User: What surface does this nanobody cover on its target, a GIY-YIG domain-containing protein from Alphaproteobacteria?

Target: MRKPSSPEPAKREWFLYILECAGGRLYTGITLNLETRFEAHISGKGARFTRSYPPERIVFTCSFESRSEAQKAEYAVKRMPAAAKRQMIDEAAEENGLKIWANRKD

Starting nanobody: EVQLLESGGGEVQPGGSLRLSCAASGFTISFRPMSWYRQAPGKQREWVSTIRIGDITHYAESVKGRFTISRDNAKNTLYLQMSSLRAEDTAVYYCAAATQKLPISLIIKPEAYKYWGQGTLVTVKP

Co-folded model of the target and the binder:
């Protein structure tokens, strides 16, 4: 019987993502594959919203063990006040600069 | 300046209850992965519980059903409600905050947590 070295899901991870779109508008969704979903949005096959406001980049992602968990997170994000959602995105973007392997202990 | 300040520790009888608090400043906890860890004397620091965006919670098997992690976004404060306490729960309890994008596979790893509090001691009398 084999044990994983970390809590890796046996099922594919679900992702919540936020797109920054034309006009500074934000789109929230969930997917099993970020790259494939982003390409769908770019090509106009993703959603009515992103056809009207073309996506420019992914500004936030977060992973979950199940669709149900991702859906709960999606619901929570969609209900966020716009200012709080932007603050979350800005904090994550600032931390990306701090993720230059901040834990590099070679 | 980011700061995490734990409180609510103390001495309690077996079967008793305590509520730990962790007040955060310098960042917003509302959507950030937040965790409780504990360290008993002579032991390694042990993951206890995590709360994530959407108020999705995870618990170590040893505390599942007895501990509840929660947060009050208006007060920017994380909580750990502990009940049915046992001698083996005696430890210094730490509040920790990860980056916003913490992968699910890393929630139990202390290396994934950027900010840590000073700790609050919980003693469950024999």
């Amino acid at each position: 019987m084999r044990k994983p070295s970390s809590p890796e899901p046996a099922k594919r991870e679900w992702f919540l993502y936020i797109l920054e779109c034309a006009g500074g508008r934000l789109y929230t969704g969930i997917t099993l594959n970020l790259e494939t979903r982003f390409e769908a949005h770019i090509s106009g096959k993703g959603a009515r919203f992103t056809r009207s406001y073309p996506p420019e980049r992914i500004v936030f992602t977060c992973s979950f063990e199940s669709r149900s968990e991702a859906q709960k997170a999606e619901y929570a994000v969609k209900r966020m006040p716009a200012a709080a959602k932007r603050q979350m995105i800005d904090e994550a973007a600032e931390e990306n600069g701090l993720k230059i392997w901040a834990n590099r202990k070679d | 300046e980011v700061q995490l300040l734990e409180s609510g520790g103390g001495e309690v009888q077996p079967g008793g209850s305590l509520r730990l608090s962790c007040a955060a400043s310098g960042f917003t906890i509302s959507f950030r992965p937040m965790s409780w860890y504990r360290q008993a004397p002579g032991k390694q620091r042990e993951w206890v519980s995590t709360i994530r965006i959407g108020d999705i919670t995870h618990y170590a098997e040893s505390v599942k059903g007895r501990f509840t992690i929660s947060r009050d976004n208006a007060k920017n404060t994380l909580y750990l409600q502990m009940s049915s306490l046992r001698a083996e729960d005696t430890a210094v309890y730490y509040c920790a905050a990860a980056t916003q994008k913490l992968p699910i596979s890393l929630i139990i790893k202390p290396e994934a947590y950027k900010y840590w509090g000073q700790g609050t001691l919980v003693t469950v009398k024999p």

Model: It covers the target's strand from Phe60 to Phe64, helical surfaces spanning Glu69 to Val77 and Ala84 to Glu95, and nearby loops. The site mixes hydrophobic side chains with glutamates. All structures and outcomes here are computed predictions, not measurements.

Numbering is sequential along each chain, with no antibody scheme. Each step mutates the binder and is compared with the parent, the best design so far.

User: The binder's Gly54, in CDR2, grazes target Lys72, Ala73 and Ala76, while Pro103, in CDR3, grazes target Ser63. Is G54M with P103L a gain or a loss for binding?

Model: Seemingly a large loss, as predicted, so the parent stays. The variant has no reliable placement on the target. A long methionine may crowd the helix, or losing proline may loosen CDR3, but the effects cannot be separated.

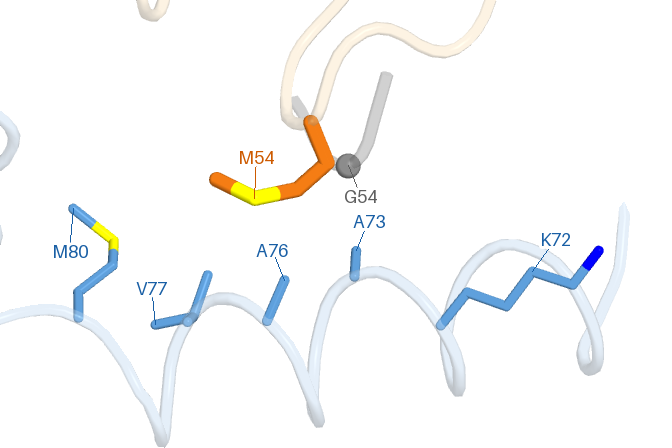
Binder mutation G54M, with the old residue in gray, the new one in orange, and target Lys72, Ala73 and Ala76 in blue. Dashes in these pictures mark polar contacts in a single prediction; some don't hold up in repeat predictions, and the text doesn't count them.

User: If we make G54W at that same lightly touching position, with K109N at a CDR3 lysine that has no lasting target contact, do we lose affinity?

Model: Yes, predicted affinity falls sharply, and neither mutation is kept. Again no dependable binding arrangement emerges. Tryptophan may be too bulky beside the helix, though K109N could also contribute.

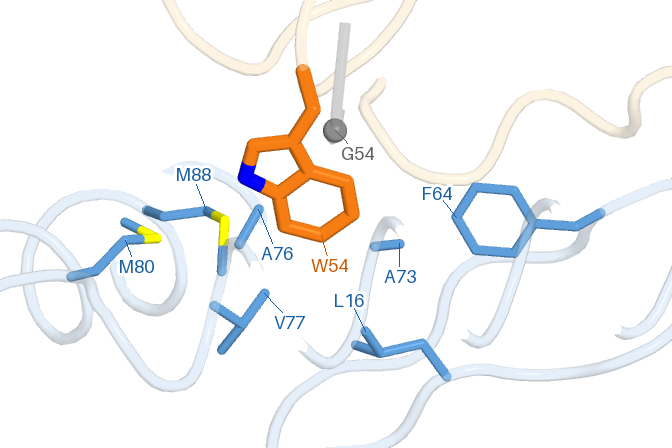
Binder mutation G54W near target Phe64, Ala73, Ala76 and Val77.

User: The binder's Ile53, in CDR2, rests against target Phe64 and Val77. Can I53D be regarded as beneficial for engaging the target?

Model: No, it is predicted to be severely detrimental, and Ile53 stays. The binder's position becomes uncertain, probably because burying a charged aspartate in a hydrophobic patch strips away its water without offering a partner.

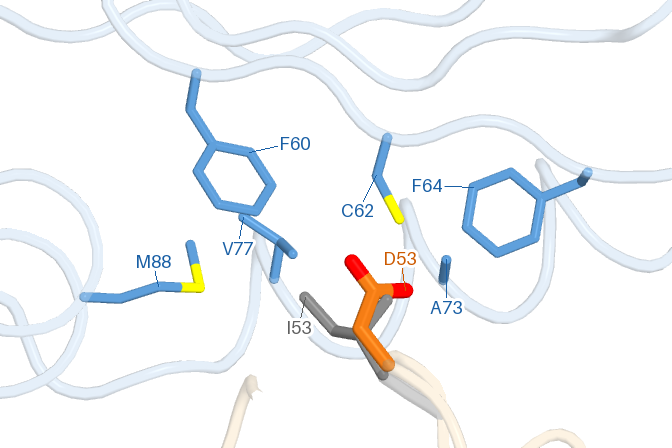
Binder mutation I53D, laid onto the parent's pose, near target Phe64, Val77 and Met88.

User: In CDR1, Phe31 lies against target Met80 and Met88, while CDR3's Ser105 makes no consistent contact. Would F31H with S105F disrupt binding?

Model: Yes, modelled binding weakens, and the pair is dropped. His31 still meets the same methionines, and Phe105 finds no stable partner. The more polar histidine may suit methionine less well, but this step does not isolate it.

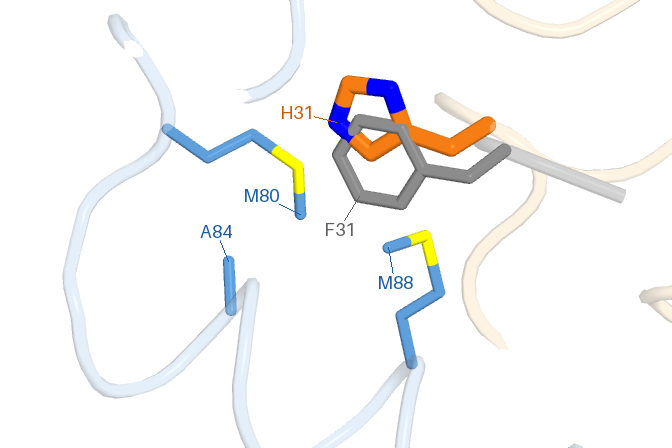
Binder mutation F31H beside target Met80, Ala84 and Met88.

User: CDR3's Gln100 hydrogen-bonds to target Glu91, touches Ala92 and bonds through its own backbone to Glu95. Is Q100Y a gain or a loss?

Model: A predicted gain, and this variant becomes the parent. Tyr100 keeps those interactions and adds packing against target Phe60, Met88 and Glu91, while binder Lys114 reaches target Ile100. In this background, the ring probably helps by covering hydrophobic surface while its hydroxyl preserves hydrogen bonding.

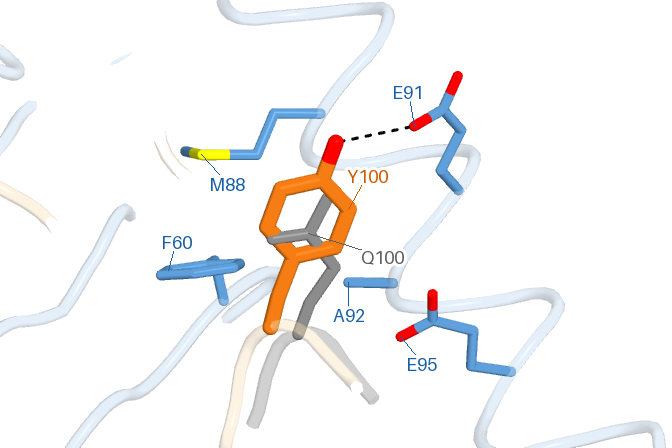
Binder mutation Q100Y among target Phe60, Met88, Glu91, Ala92 and Glu95.

User: Next door, the binder's Lys101 leans on target Asn96. If we make K101G, do we lose affinity?

Model: No, we are predicted to gain it, and Gly101 joins Tyr100 in the parent. The glycine only brushes target Phe60, Thr61 and Cys62, but binder Ile104 picks up target Phe64. Meanwhile, binder Arg32 loses its salt bridge to target Glu95, and Tyr100 loses its hydrogen bond to target Glu91 and its contact with Ala92. The contacts alone do not explain the gain; glycine's flexibility may let CDR3 settle along the strand.

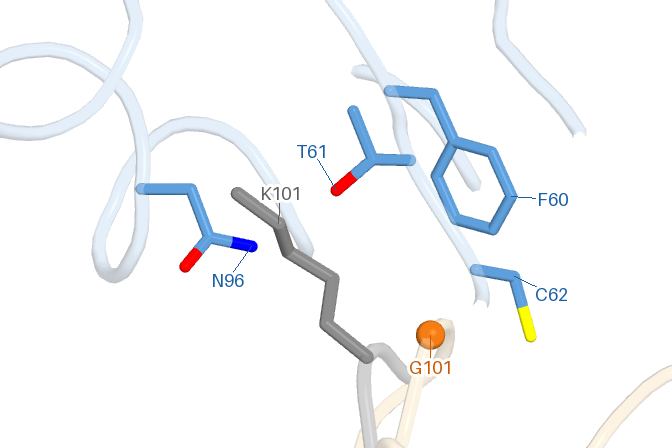
Binder mutation K101G with target Phe60, Thr61, Cys62 and Asn96.

User: CDR1's Arg32 still forms a salt bridge with target Glu91. Can R32Y be regarded as beneficial?

Model: No, it is computed to be highly detrimental, so Arg32 stays. Tyr32 hydrogen-bonds to Glu91, and the binder shifts. Its Phe31 gains target Ala84 and its Tyr100 gains Glu95, but its Ile53 leaves Phe64 and Met88 and its Ile56 leaves Lys72. A neutral hydrogen bond apparently cannot replace the charge pair.

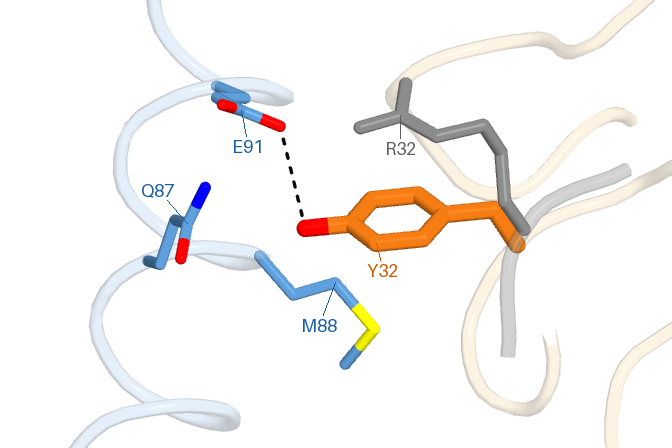
Binder mutation R32Y near target Gln87, Met88 and Glu91.

User: In this parent, the binder's Phe31 sits on target Met80. Would F31V disrupt binding?

Model: Yes, binding is expected to weaken, and Phe31 is retained. Val31 still touches Met80, but binder Ile53 trades target Met88 for Ala73, and binder Ile56 and Ile104 lose target Lys72 and Glu13, respectively. Valine may be too small to seat CDR1 as the phenyl ring does.

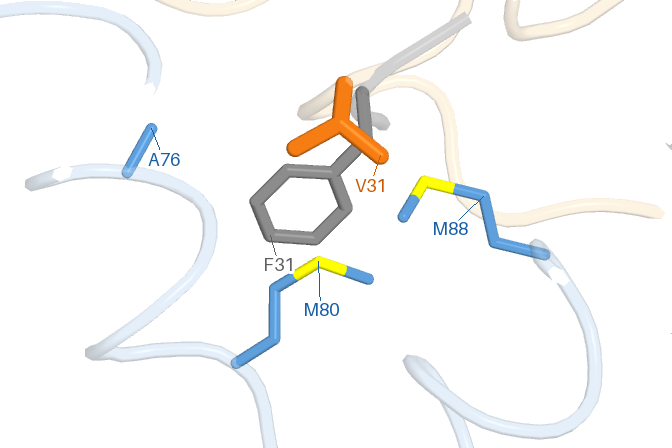
Binder mutation F31V with target Ala76, Met80 and Met88.

User: CDR2's Arg52 hydrogen-bonds to the backbone of target Ser63 and lies against Phe64. Is R52G a gain or a loss?

Model: A large predicted loss, leaving the parent unchanged. Gly52 makes no lasting contact, and neighbouring Ile53 gains target Ala73 but loses Phe64, Val77 and Met88. Arginine likely both grips the strand and holds its neighbour over the hydrophobic patch.

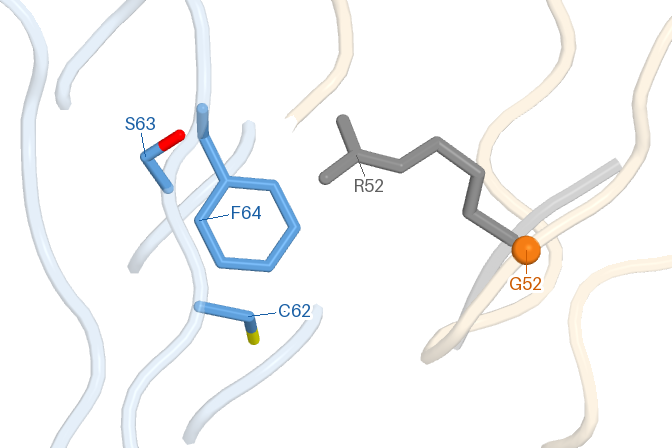
Binder mutation R52G beside target Cys62, Ser63 and Phe64.

User: If we make R32H, replacing the binder's salt-bridge partner for target Glu91, do we lose affinity?

Model: Yes, computed affinity falls steeply, and the mutation is set aside. His32 hydrogen-bonds to Glu91, while binder Ile53 loses target Met88 and binder Ile104 loses target Glu13. Histidine is shorter and mostly uncharged, so it probably lacks the reach and attraction of arginine.

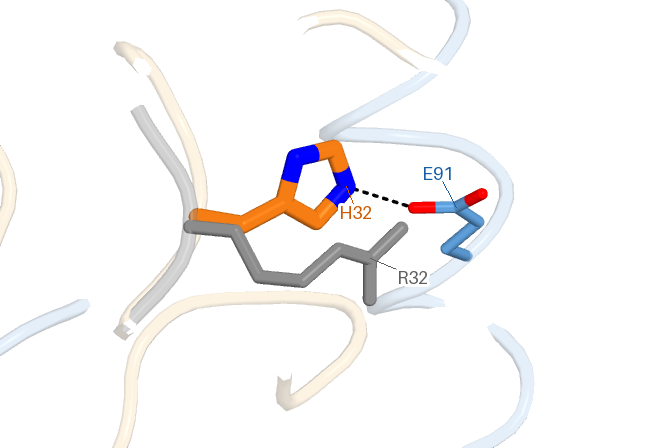
Binder mutation R32H facing target Glu91.

User: CDR3's Ile104 contacts target Glu13, Ser63, Phe64 and Glu65, with its backbone bonded to Ser63. Can I104S, together with R32Q at the Glu91 salt bridge, be regarded as beneficial?

Model: No, the pair is strongly detrimental in the prediction and is not kept. Gln32 hardly reaches Glu91. Ser104 retains backbone bonding to Ser63 and packing on Glu65 but loses the other packing, and binder Ile53 loses target Met88. The missing charge could account for much of this, so serine's share is unclear.

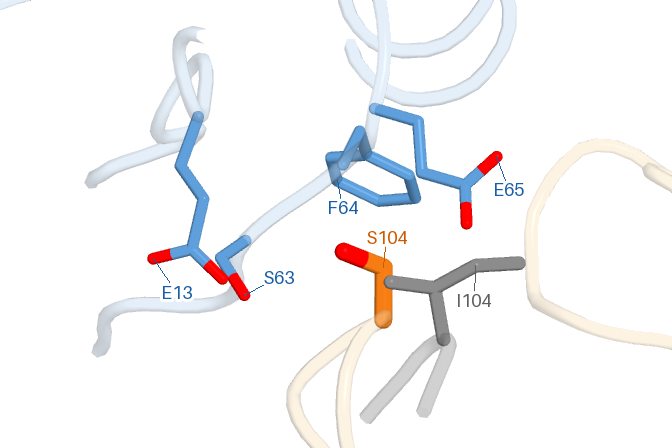
Binder mutation I104S with target Glu13, Ser63, Phe64 and Glu65.

User: Would R32H with I104Y, replacing the same salt-bridging arginine and strand-covering isoleucine, disrupt binding?

Model: Yes, modelled binding is badly disrupted, and the parent stands. Tyr104 keeps backbone bonding to target Ser63, lies against Phe64 and Glu65, and hydrogen-bonds to Glu65. His32 hydrogen-bonds to target Glu91, and binder Ile53 again loses target Met88. R32H is already very costly alone, so this shows only that tyrosine does not rescue it.

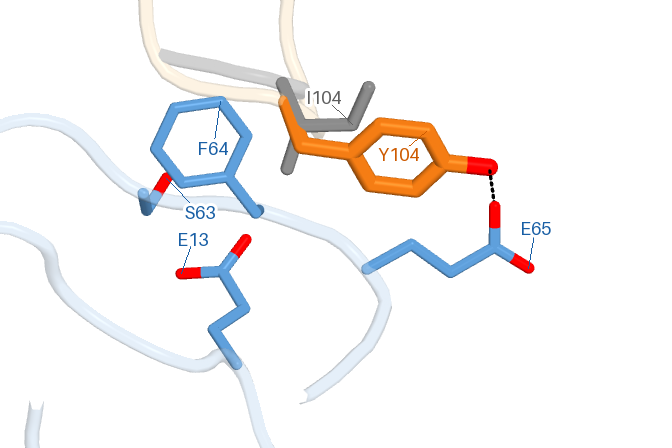
Binder mutation I104Y with target Glu13, Ser63, Phe64 and Glu65.

User: The binder's Gly54 still just skims target Lys72, Ala73 and Ala76. Is G54I alone a gain or a loss?

Model: Seemingly neither; the prediction is a wash, and Gly54 stays. Ile54 packs against Lys72 and Ala73, and binder Phe31 gains target Ala76. However, binder Arg52 loses target Phe64, and binder Ile53 loses target Val77 and Met88. A side chain can fit here, but its contacts appear to come at its neighbours' expense.

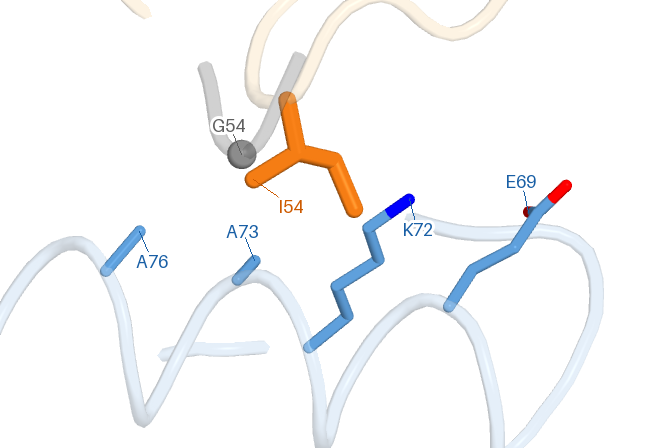
Binder mutation G54I beside target Glu69, Lys72, Ala73 and Ala76.

User: CDR2's His58 makes only glancing contact with target Glu65 and Glu69. If we make H58R, do we lose affinity?

Model: No, predicted affinity is about the same, so the parent keeps His58. Arg58 forms salt bridges with those glutamates, and binder Lys114 meets target Glu95. Against that, binder Ile53 loses target Met88, and binder Ile104 loses packing on target Glu13 and Ser63. Those losses, or the cost of taking charges out of water, may cancel the benefit.

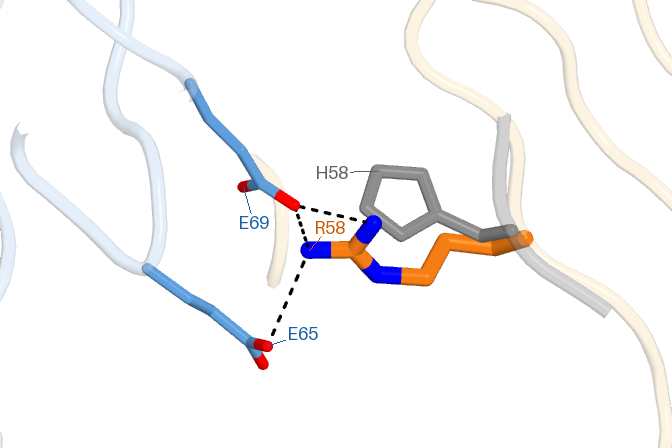
Binder mutation H58R facing target Glu65 and Glu69.

User: In CDR3, Thr99 touches target Glu95, and Tyr100 covers target Phe60, Met88 and Glu91. Can T99R with Y100Q be regarded as beneficial?

Model: Yes, it is predicted to be beneficial, and both mutations enter the parent. Arg99 rests against Glu95. The restored Gln100 packs against target Met88, Glu91 and Ala92, hydrogen-bonds to Glu91, and bonds through its backbone to Glu95 and Asn96.

Binder Arg32 regains its salt bridge to target Glu95, which binder Lys114 also touches. Binder Phe31 gains target Ala84, while binder Ile53 loses target Phe64 and Met88. With Gly101 present, the pair may fit the acidic helix better, though neither mutation can take the credit alone.

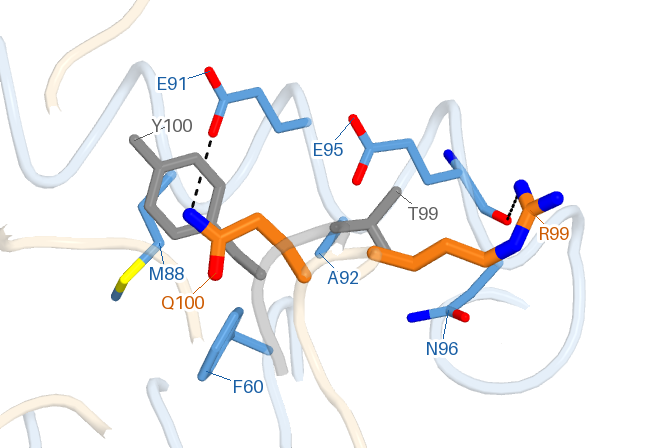
Binder mutations Y100Q and T99R near target Met88, Glu91, Ala92, Glu95 and Asn96.

User: The binder's Pro103 now lightly touches target Glu13 and Ser63. Would P103A disrupt binding?

Model: No, modelled binding looks undisturbed, and without a gain Pro103 remains. Ala103 makes the same faint contacts, suggesting that the proline ring contributes little here.

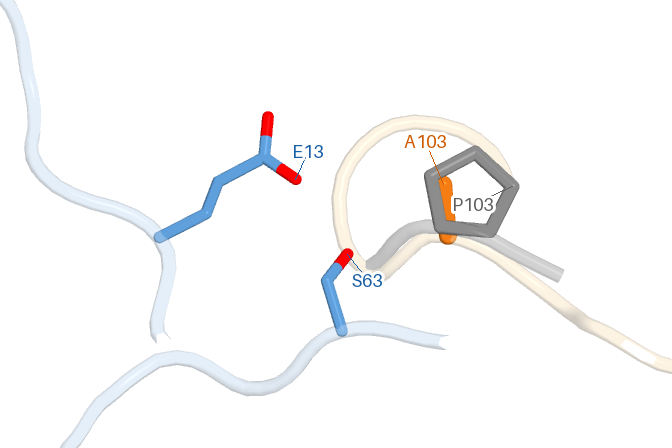
Binder mutation P103A near target Glu13 and Ser63.

User: CDR2's Ile56 nestles among target Phe64, Glu69, Lys72 and Ala73. Is I56F a gain or a loss?

Model: A large loss is predicted, so Ile56 stays. Phe56 keeps those contacts except Ala73, a small change that hardly explains the size of the drop. A flat, larger ring may fit poorly between strand and helix, where branched isoleucine sits well.

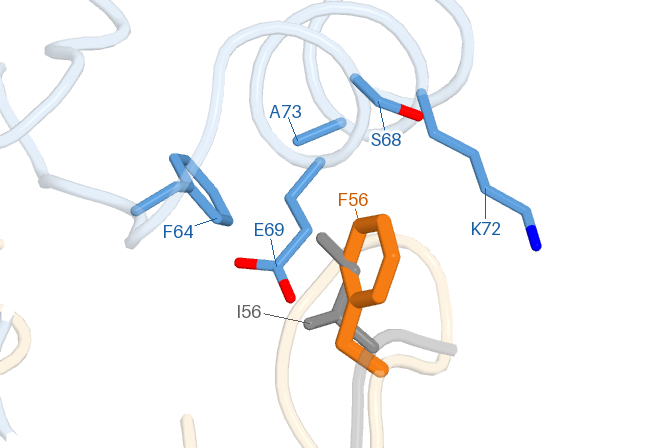
Binder mutation I56F among target Phe64, Glu69, Lys72 and Ala73.

User: The binder's Arg99 lies against target Glu95. If we make R99Y, do we lose affinity?

Model: No, computed affinity is roughly kept, and the parent is unchanged. Tyr99 also lies against Glu95, while binder Gln100 loses target Met88. Positive charge therefore seems unnecessary at position 99.

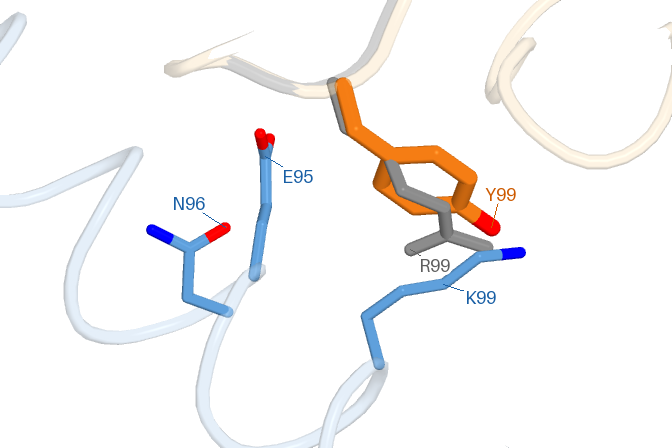
Binder mutation R99Y with target Glu95, Asn96 and Lys99.

User: Which design ranks highest overall?

Model: The one carrying T99R and K101G, with position 100 back at glutamine. It is predicted to bind far better than the start, and its interface is modelled with confidence.

Its sequence: EVQLLESGGGEVQPGGSLRLSCAASGFTISFRPMSWYRQAPGKQREWVSTIRIGDITHYAESVKGRFTISRDNAKNTLYLQMSSLRAEDTAVYYCAAARQGLPISLIIKPEAYKYWGQGTLVTVKP

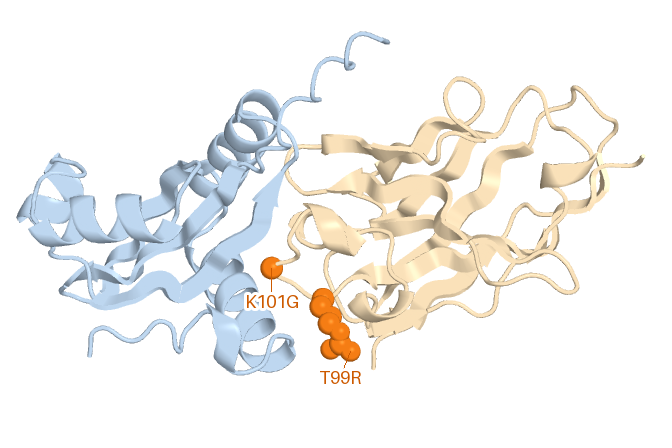
The whole final complex, with the target pale blue, the binder pale orange and side chains that differ from the start as orange spheres.

User: What does this target want from a binder?

Model: The predictions favor arginine at binder position 32, paired with target Glu91 and Glu95, and at 52, against target Ser63 and Phe64. They also favor well-fitted hydrophobic side chains on the binder: Phe31 on target Met80, Ile53 by the helix carrying target Ala76, and Ile56 between that helix and the strand.

In CDR3, they favor glycine at 101 and, alongside it, Arg99 with Gln100, although tyrosine does about as well at 99. The backbones of binder Leu102 and Ile104 hold target Ser63.

They argue against neutral replacements for Arg32, glycine at 52, aspartate at 53, valine at 31 and phenylalanine at 56. Methionine and tryptophan at 54 are suspect, though seen only with other mutations. Added contacts, as with Ile54 or Arg58, bring no predicted benefit in variants that lose packing elsewhere.